Nanobody replacements against a methyltransferase DNA-binding domain

The surface this nanobody covers is built from helices and loops, and it mixes nonpolar side chains with charged and polar ones. It belongs to a methylated-DNA-[protein]-cysteine S-methyltransferase DNA binding domain-containing protein from Gammaproteobacteria. Every structure and outcome here is a computed view of the interface, not a laboratory measurement.

Target sequence: MNPEFREAVYQIIAAIPPGKVSSYGAVARQAGFPHHARFVGRLMSQLPEDTRLPWHRVLRSDRHIALVGTPAGQIQIQRLRDENIPVINDRVPKPYFLVPQ

Starting nanobody: DVQLVESGGGLVQAGGSLRLSCAASGFTSSNGEMYWGRQAPGKGREWVSGITLIEGVTAYASSVKGRFTISRDNAKNTLYLQMNNLKPEDTALYYCAKGPFLVGDISDLDEYAYWGQGTQVTVSS

Structure prediction before any mutation:
């Protein structure tokens, strides 16, 4: 994995403010590698459960919660709702996204 | 290497109970997620229940919610599935798995998880 890409991805995720979300594709584009959305997902799969990164603020580009039905998905939904971001039919509405998907 | 060994399966009549165990070894971190899956004859694999390894957050498939309980004994590094009010449709090979905490934007959970060989559960009417 390219170390510049990993560092950029984590910095971009860390900068997502409370109350807003981004997508795997948007993070990849901001990191300078617009075709690397799946590698963003892979990098996030390497995070420990007790990470301080706000991984819950990263969704699929179609606005769905990727982990629906799993324990991590339940954590993600609850954390989003604690920040006053609604999750409706396993999706977050478009106004909560920082950048166009 | 991660090793996962399931036990506790068997033949049981509908309405009965079984407790499955998964002895885990070969990983040095309590980080991640463990889960139970099952595969019925002629069907694809179905995720059944999972638990996170630090906070202990649990989730269940709708088909088993209220009947099955996942738990973990950290001292024994053992995952459990208590199965109550069993139905013939619960008949399957049950396996435990260990994966990273975020099995996120991934269409194939198998790619990132370690698997046991499974234990057979057969529920008769």
């Amino acid at each position: 994995m390219n170390p510049e890409f990993r560092e950029a991805v984590y910095q971009i995720i860390a900068a997502i403010p409370p109350g807003k979300v981004s997508s795997y594709g948007a993070v990849a584009r901001q990191a300078g590698f617009p075709h690397h959305a799946r590698f963003v997902g892979r990098l996030m799969s390497q995070l420990p459960e007790d990470t301080r990164l706000p991984w819950h603020r990263v969704l699929r580009s179609d606005r769905h919660i990727a982990l629906v039905g799993t324990p991590a998905g339940q954590i993600q939904i609850q954390r989003l709702r604690d920040e006053n971001i609604p999750v409706i039919n396993d999706r977050v509405p478009k106004p909560y996204f920082l950048v166009p998907q | 290497d991660v090793q996962l060994v399931e036990s506790g399966g068997g033949l049981v009549q509908a309405g009965g109970s079984l407790r499955l165990s998964c002895a885990a070894s070969g990983f040095t971190s309590s980080n991640g997620e463990m889960y139970w899956g099952r595969q019925a004859p002629g069907k694809g694999r179905e995720w059944v229940s999972g638990i996170t390894l630090i906070e202990g957050v649990t989730a269940y498939a709708s088909s088993v919610k209220g009947r099955f309980t996942i738990s973990r004994d950290n001292a024994k590094n053992t995952l459990y599935l208590q199965m109550n009010n069993l139905k013939p449709e619960d008949t399957a090979l049950y396996y435990c798995a260990k994966g990273p905490f975020l099995v996120g934007d991934i269409s194939d959970l198998d790619e990132y998880a370690y698997w046991g060989q499974g234990t057979q559960v057969t529920v008769s009417s």

Numbering runs sequentially along each chain, not by an antibody scheme. Replacements are always in the binder, and each mutant is made from and compared with the current lead, initially the starting nanobody.

1. Does Ile54Arg+Leu102Pro make the binder stickier? No, it is predicted to be far less sticky. Ile54 in CDR2 rests against the target's Glu49 and Asp50, and Leu102 in CDR3 against its Met44, Leu47 and Trp55. The mutant cannot be placed reliably. Arginine seems suited to acidic neighbours, so proline distorting CDR3 is a plausible but unproven cause.

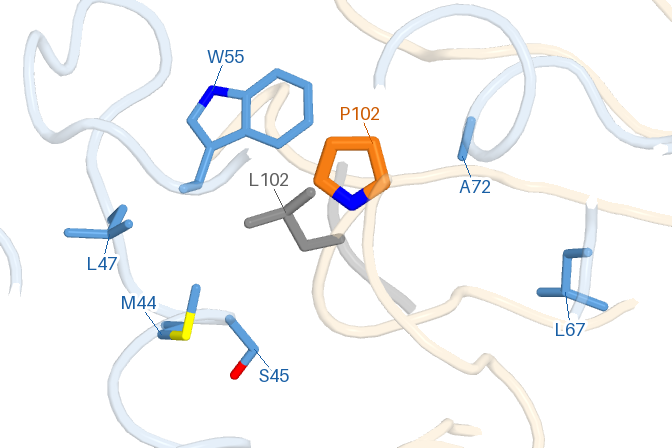
Leu102Pro near target Met44, Leu47 and Trp55, with the old side chain gray, the new one orange and target residues blue. Each close-up shows one of several predicted models, with close polar atoms joined by dashes; some don't hold up in repeat predictions, and the text doesn't count them.

2. Is Val57Ile+Asp105Met a better binder than the current lead? No, it is modelled as much poorer. Val57 in CDR2 touches the target's Pro71 and Ile75, while Asp105 in CDR3 forms a salt bridge with its Arg60. No dependable arrangement emerges for the mutant, so contacts cannot explain the loss.

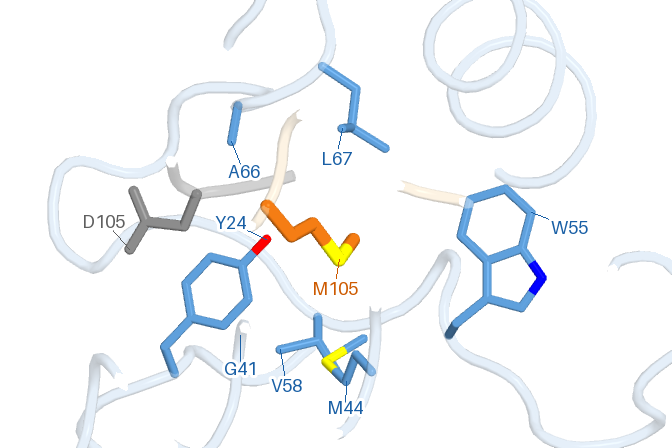
Asp105Met with target Tyr24, Met44 and Leu67.

3. What is the net effect of Pro100Val+Leu102Pro on binding? A large predicted loss. Pro100 in CDR3 lies against target Ser45, and Leu102 occupies the nonpolar patch around target Met44. The mutant's placement is uncertain, but moving a rigid proline along the loop may well change its shape.

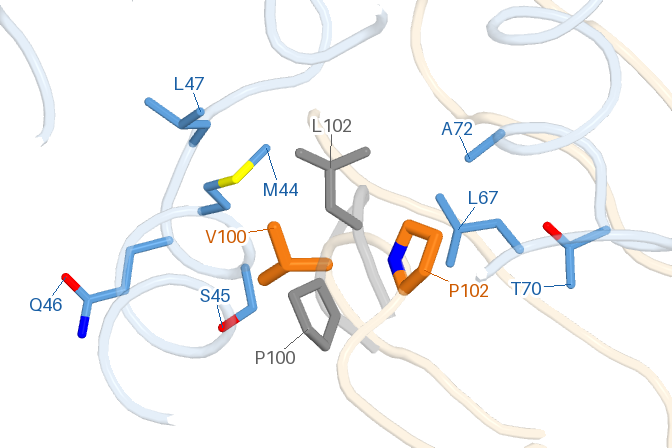
Pro100Val+Leu102Pro overlaid on the earlier design's pose, near target Met44, Ser45 and Leu47.

4. Is complex formation favoured or disfavoured by Ile51Glu+Leu102Thr? Strongly disfavoured, in the prediction. Ile51 in CDR2 only grazes target Pro71, whereas Leu102 sits on the nonpolar patch. The new contacts are unresolved. Both replacements add polarity, which could unsettle the nanobody's own packing at 51 or weaken hydrophobic contact at 102.

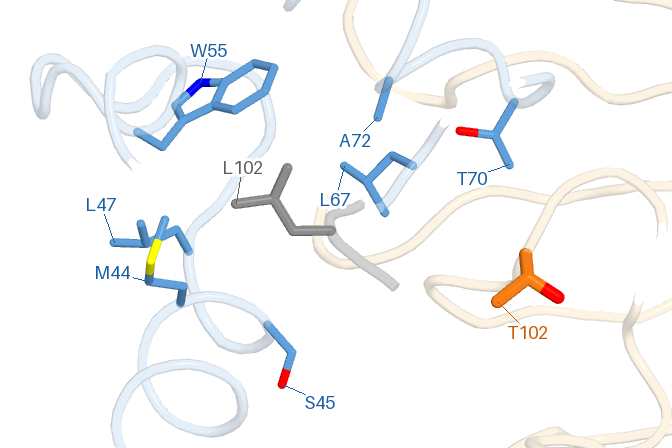
Leu102Thr overlaid on the earlier design's pose, near target Met44, Leu47 and Trp55.

5. Would Glu33Tyr+Ile54Thr+Phe101Asn bind less well than the current lead? Yes, it is expected to bind far less well. Glu33 in CDR1 meets target Pro71, Ile54 meets the acidic loop, and Phe101 in CDR3 spans the target's Glu49, Trp55, Ala72 and Ile75. The mutant has no trustworthy fit. Losing that broad ring is a likely contributor, though it is not tested alone.

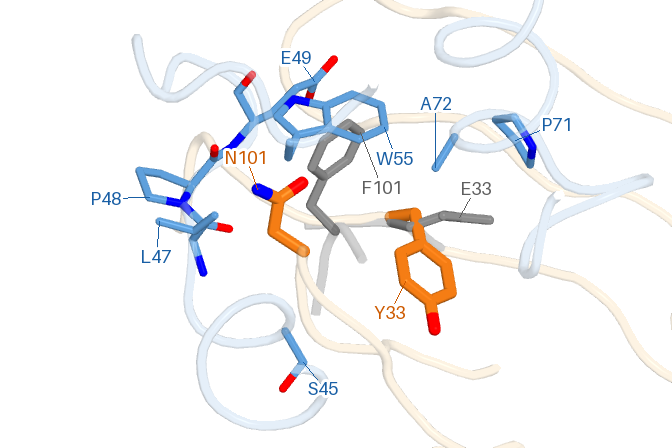
Glu33Tyr+Phe101Asn overlaid on the earlier design's pose, near target Glu49, Trp55 and Pro71.

6. Does Ile51Leu+Ile54Leu make the binder stickier? Yes, it is predicted to be stickier, and it becomes the current lead. Leu51 still grazes target Pro71. Leu54 keeps the backbone hydrogen bond to target Glu49 and still lies against Glu49 and Asp50, while binder Leu53 loses its own backbone bond to Glu49. These contacts do not explain the gain.

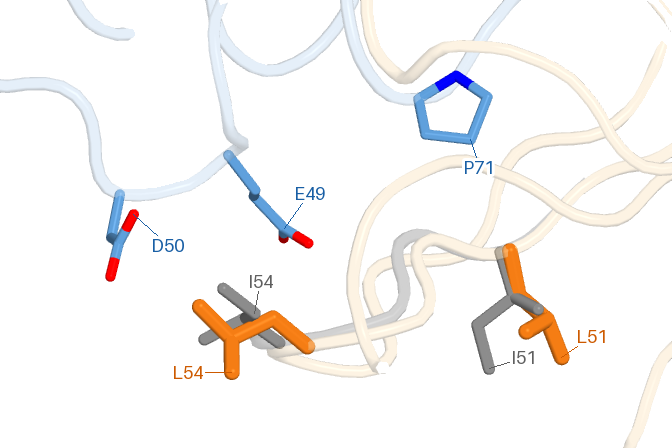
Ile51Leu+Ile54Leu with target Glu49, Asp50 and Pro71.

7. Is Leu51Met+Val57Glu+Tyr112Arg a better binder than the current lead? No, it is computed to be far poorer. Leu51 and Val57 lie by target Pro71, and Tyr112 in CDR3 leans on target Ser45. Where the mutant sits is unclear, but a carboxylate at 57 would probably suit the target's nonpolar Pro71 and Ile75 badly.

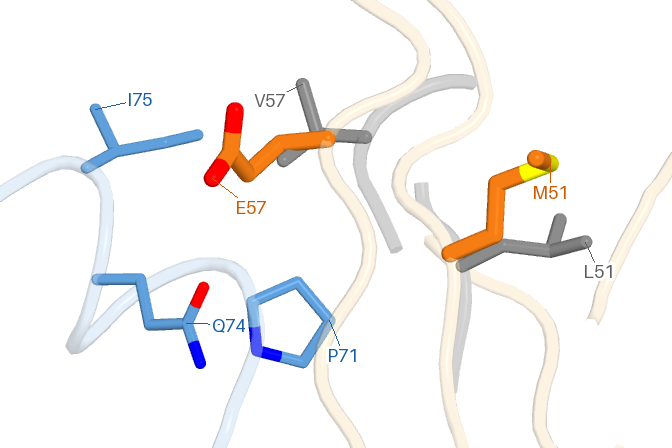
Leu51Met+Val57Glu with target Pro71, Gln74 and Ile75.

8. What is the net effect of Phe101Tyr+Ile106Pro+Tyr112Phe? A large loss in predicted binding. These CDR3 positions contact the target at Trp55 and its surroundings, Thr70 and Ser45, respectively. Without a reliable model of the mutant complex, the hydroxyl added at 101, the backbone constraint at 106 and the hydroxyl removed at 112 all remain possible causes.

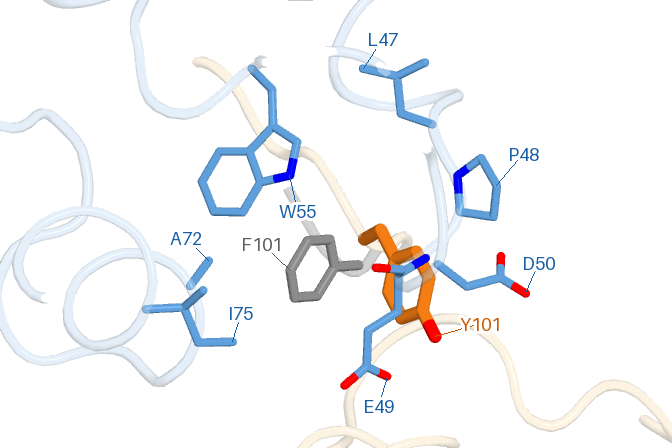
Phe101Tyr overlaid on the earlier design's pose, near target Glu49, Trp55, Ala72 and Ile75.

9. Does Asn31Ile+Leu102Phe favour or disfavour complex formation? It is predicted to disfavour it strongly. Asn31 in CDR1 touches target Pro48 and hydrogen-bonds to the backbone of target Glu49, while Leu102 meets target Met44 and Trp55. The new arrangement is uncertain. An isoleucine side chain cannot make that bond, and phenylalanine may be too bulky.

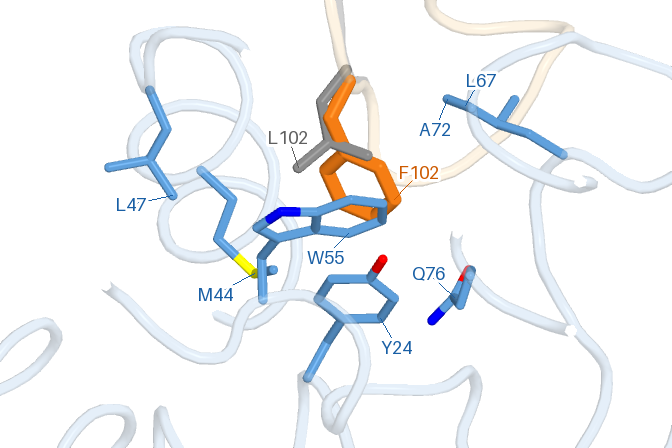
Leu102Phe with target Tyr24, Met44 and Trp55.

10. Would Leu102Phe+Tyr112Thr bind less well than the current lead? Yes, far less well, as modelled. Phe102 retains the target's Met44 and Trp55 and also reaches its Tyr24, but Thr112 gives up target Ser45 and finds no lasting partner. The lost tyrosine contact, crowding at 102 or both could be responsible.

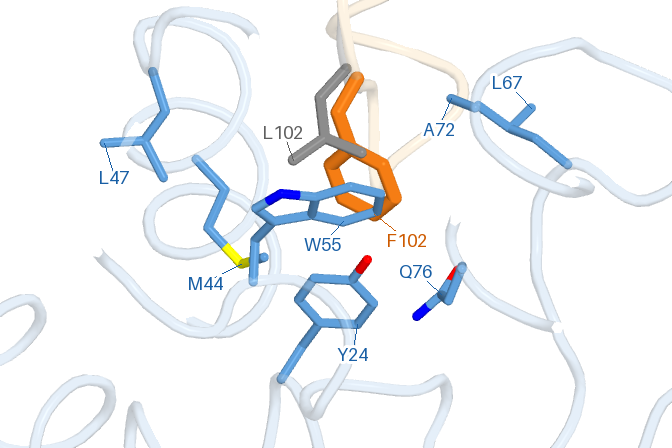
Leu102Phe among target Tyr24, Met44, Trp55 and Leu67.

11. Does Leu102Phe+Ile106Asp make the binder stickier? No, it is predicted to be much less sticky. Phe102 again reaches target Tyr24. Asp106 loses isoleucine's contact with target Thr70 and merely brushes target Arg60, whose salt bridge with binder Asp105 disappears. Every mutant with Phe102 fares badly, which suggests that the ring is unhelpful despite its longer reach, although it never appears alone.

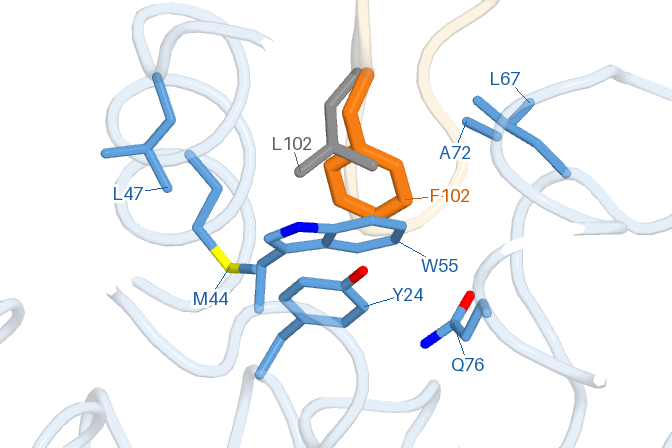
Leu102Phe beside target Tyr24, Met44, Trp55 and Ala72.

12. Is Leu53Glu+Phe101His a better binder than the current lead? No, it is expected to be much poorer. Leu53 in CDR2 skims target Glu49, and Phe101 lies against target Trp55, Ala72 and Ile75. The mutant cannot be positioned with confidence. Glutamate may repel the acidic loop, and histidine may be too polar to stand in for phenylalanine.

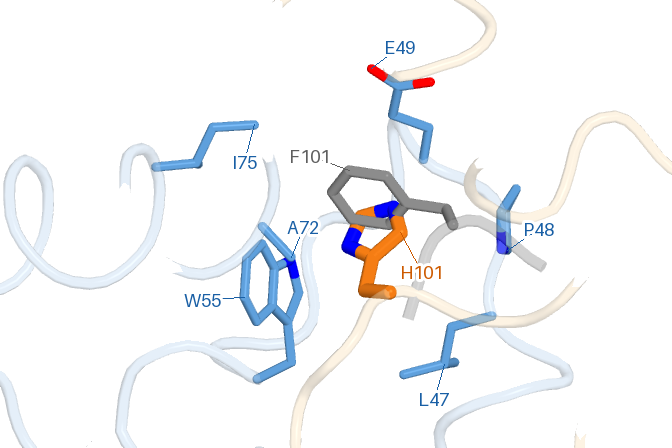
Phe101His with target Glu49, Trp55, Ala72 and Ile75.

13. What is the net effect of Glu55Arg+Leu102Val? A gain in predicted binding, making this the current lead. In CDR2, Arg55 keeps the backbone hydrogen bond and packing with target Glu49 while removing a negative charge beside it, though it approaches the target's positive Arg79. Val102 holds target Met44 and Trp55 and adds Ala72. Relief of repulsion and a compact nonpolar fit may both contribute.

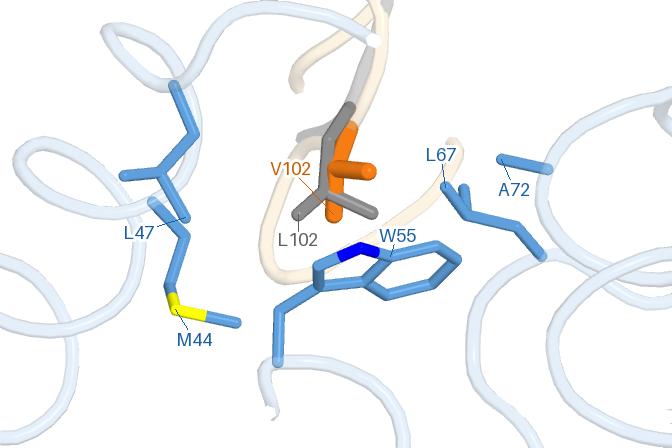
Leu102Val with target Met44, Trp55 and Ala72.

14. Is complex formation favoured or disfavoured by Phe101Asn+Tyr112Trp? It is computed to be heavily disfavoured. Phe101 covers the surface around target Trp55, and Tyr112 now rests on target Arg42 and Ser45. The mutant's contacts are unresolved. Small, polar asparagine probably cannot cover the same surface, though tryptophan's bulk may also matter.

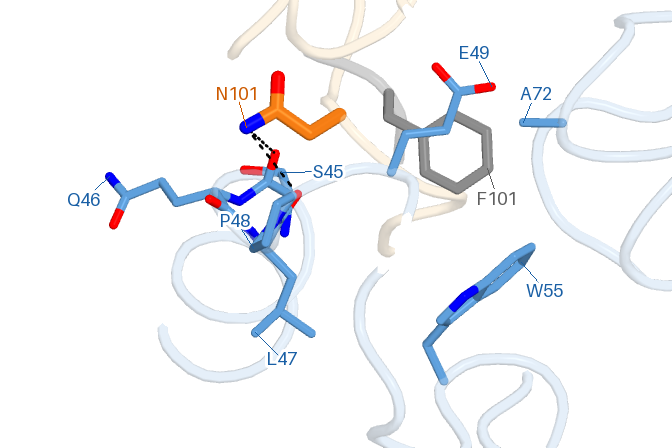
Phe101Asn with target Glu49, Trp55 and Ala72.

15. Would Gly50Arg+Leu51Phe+Thr52Pro bind less well than the current lead? Yes, predicted binding is far weaker. In CDR2, Gly50 and Leu51 lightly touch target Pro71, while Thr52 lies against it and hydrogen-bonds to target Glu49. No convincing complex emerges. Proline removes threonine's hydrogen-bond donors, and its enlarged neighbours may distort the loop.

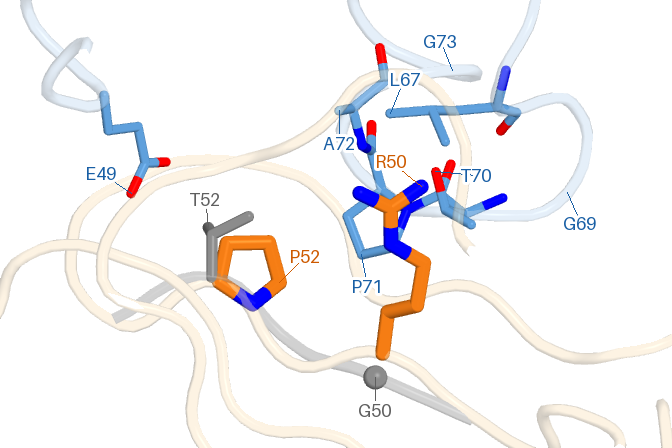
Gly50Arg+Thr52Pro overlaid on the earlier design's pose, near target Glu49, Thr70 and Pro71.

16. Does Val57Tyr+Pro100Gln make the binder stickier? No, it is modelled as far less sticky. Val57 fits against target Pro71 and Ile75, and Pro100 against target Ser45. The mutant's position is doubtful, but tyrosine may overfill valine's space, and glutamine may loosen CDR3.

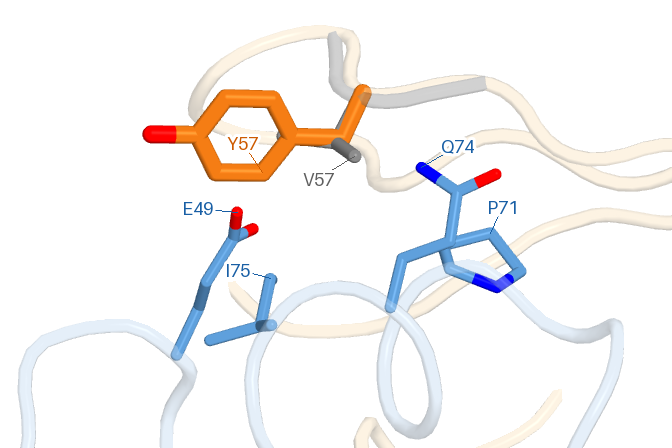
Val57Tyr overlaid on the earlier design's pose, near target Pro71, Gln74 and Ile75.

17. Is Thr58His+Asp105Arg+Ile106Met a better binder than the current lead? Yes, it is predicted to be better, and it takes over as lead. Met106 keeps isoleucine's contact with target Leu67 and adds Thr70. Arg105 trades the salt bridge with target Arg60 for packing against target Arg38, despite their like charges. In CDR2, His58 loses threonine's backbone hydrogen bond to target Gln74. Packing by the longer side chains may outweigh these costs, but the contacts explain the gain only partly.

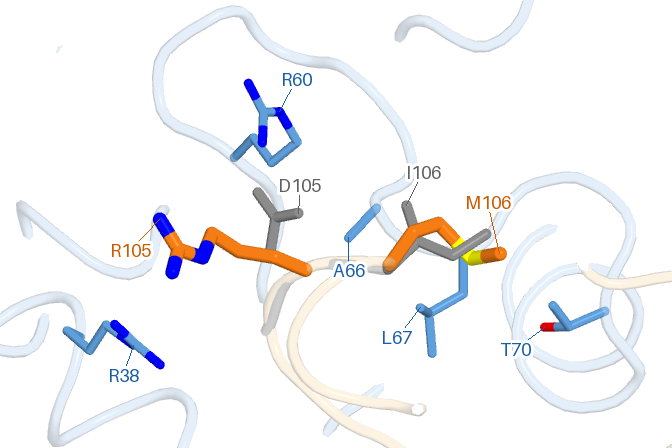
Asp105Arg+Ile106Met with target Arg38, Arg60, Leu67 and Thr70.

18. What is the net effect of Phe101Asp+Glu111Tyr? A large computed loss in binding. Phe101 still spans target Glu49, Trp55, Ala72 and Ile75, whereas Glu111 in CDR3 hardly reaches target Arg38. The mutant has no reliable placement. Aspartate would bring negative charge to a largely nonpolar site beside target Glu49, making it the likelier cause.

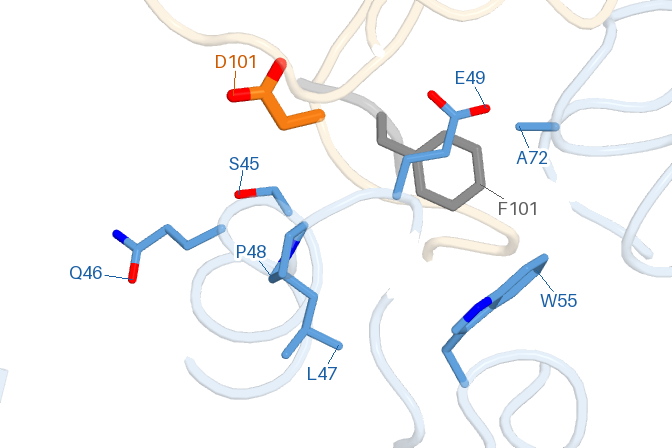
Phe101Asp with target Glu49, Trp55 and Ala72.

19. Does Leu51Thr+Arg105Ser+Tyr112Arg favour or disfavour complex formation? It strongly disfavours it in the prediction. Thr51 still grazes target Pro71, but Ser105 loses target Arg38, and Arg112 only skims target Arg42, Ser45 and Gln46. Binder Val103 gains target Trp55 and Ala72 as Val102 leaves that tryptophan, and binder Met106 loses target Thr70. This suggests that CDR3 shifts into a poorer fit.

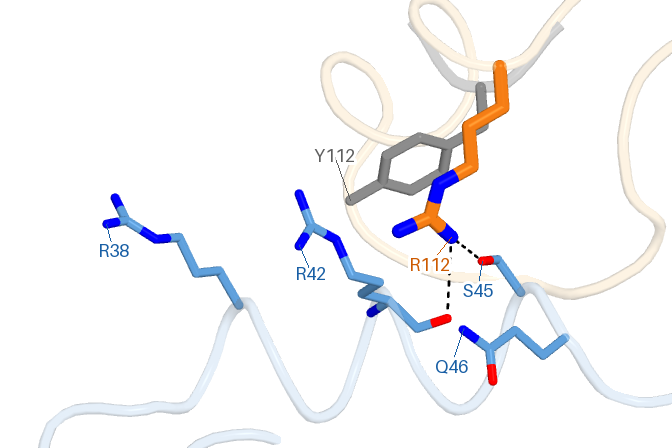
Tyr112Arg with target Arg38, Arg42, Ser45 and Gln46.

The best design is mutant 17, which carries Ile51Leu+Ile54Leu+Glu55Arg+Thr58His+Leu102Val+Asp105Arg+Ile106Met. It is predicted to bind far better than the starting nanobody, and its interface is modelled with confidence.

Final sequence: DVQLVESGGGLVQAGGSLRLSCAASGFTSSNGEMYWGRQAPGKGREWVSGLTLLRGVHAYASSVKGRFTISRDNAKNTLYLQMNNLKPEDTALYYCAKGPFVVGRMSDLDEYAYWGQGTQVTVSS

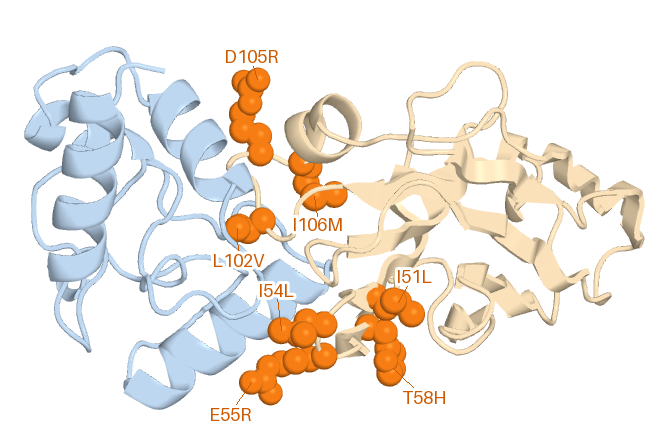
The whole final complex, with the target pale blue, the binder pale orange and side chains that differ from the start as orange spheres.

On the target's nonpolar patch around Met44, Trp55, Ala72 and Ile75, the predictions favour binder Phe101 beside a modest aliphatic residue, valine or leucine, at 102. Target Glu49 takes hydrogen bonds from binder Thr52 and the backbones of Leu54 and Arg55. Target Pro71 is covered by binder Glu33, Trp47, Val57 and Ala59.

Elsewhere, the favoured design places rigid Pro100 on target Ser45, aromatic Tyr112 on target Arg42 and Ser45, and flexible, nonpolar Met106 on target Leu67 and Thr70. Its long Arg105 lies against target Arg38, which also forms a salt bridge with binder Asp108, so a single charge pairing is an incomplete guide.

Because replacements always come in groups, each preference is an inference. With that caution, the predictions argue against more polar residues at binder position 101, proline, threonine or phenylalanine at 102, charge or extra bulk at 57, replacing Tyr112, and new prolines in the contacting loops.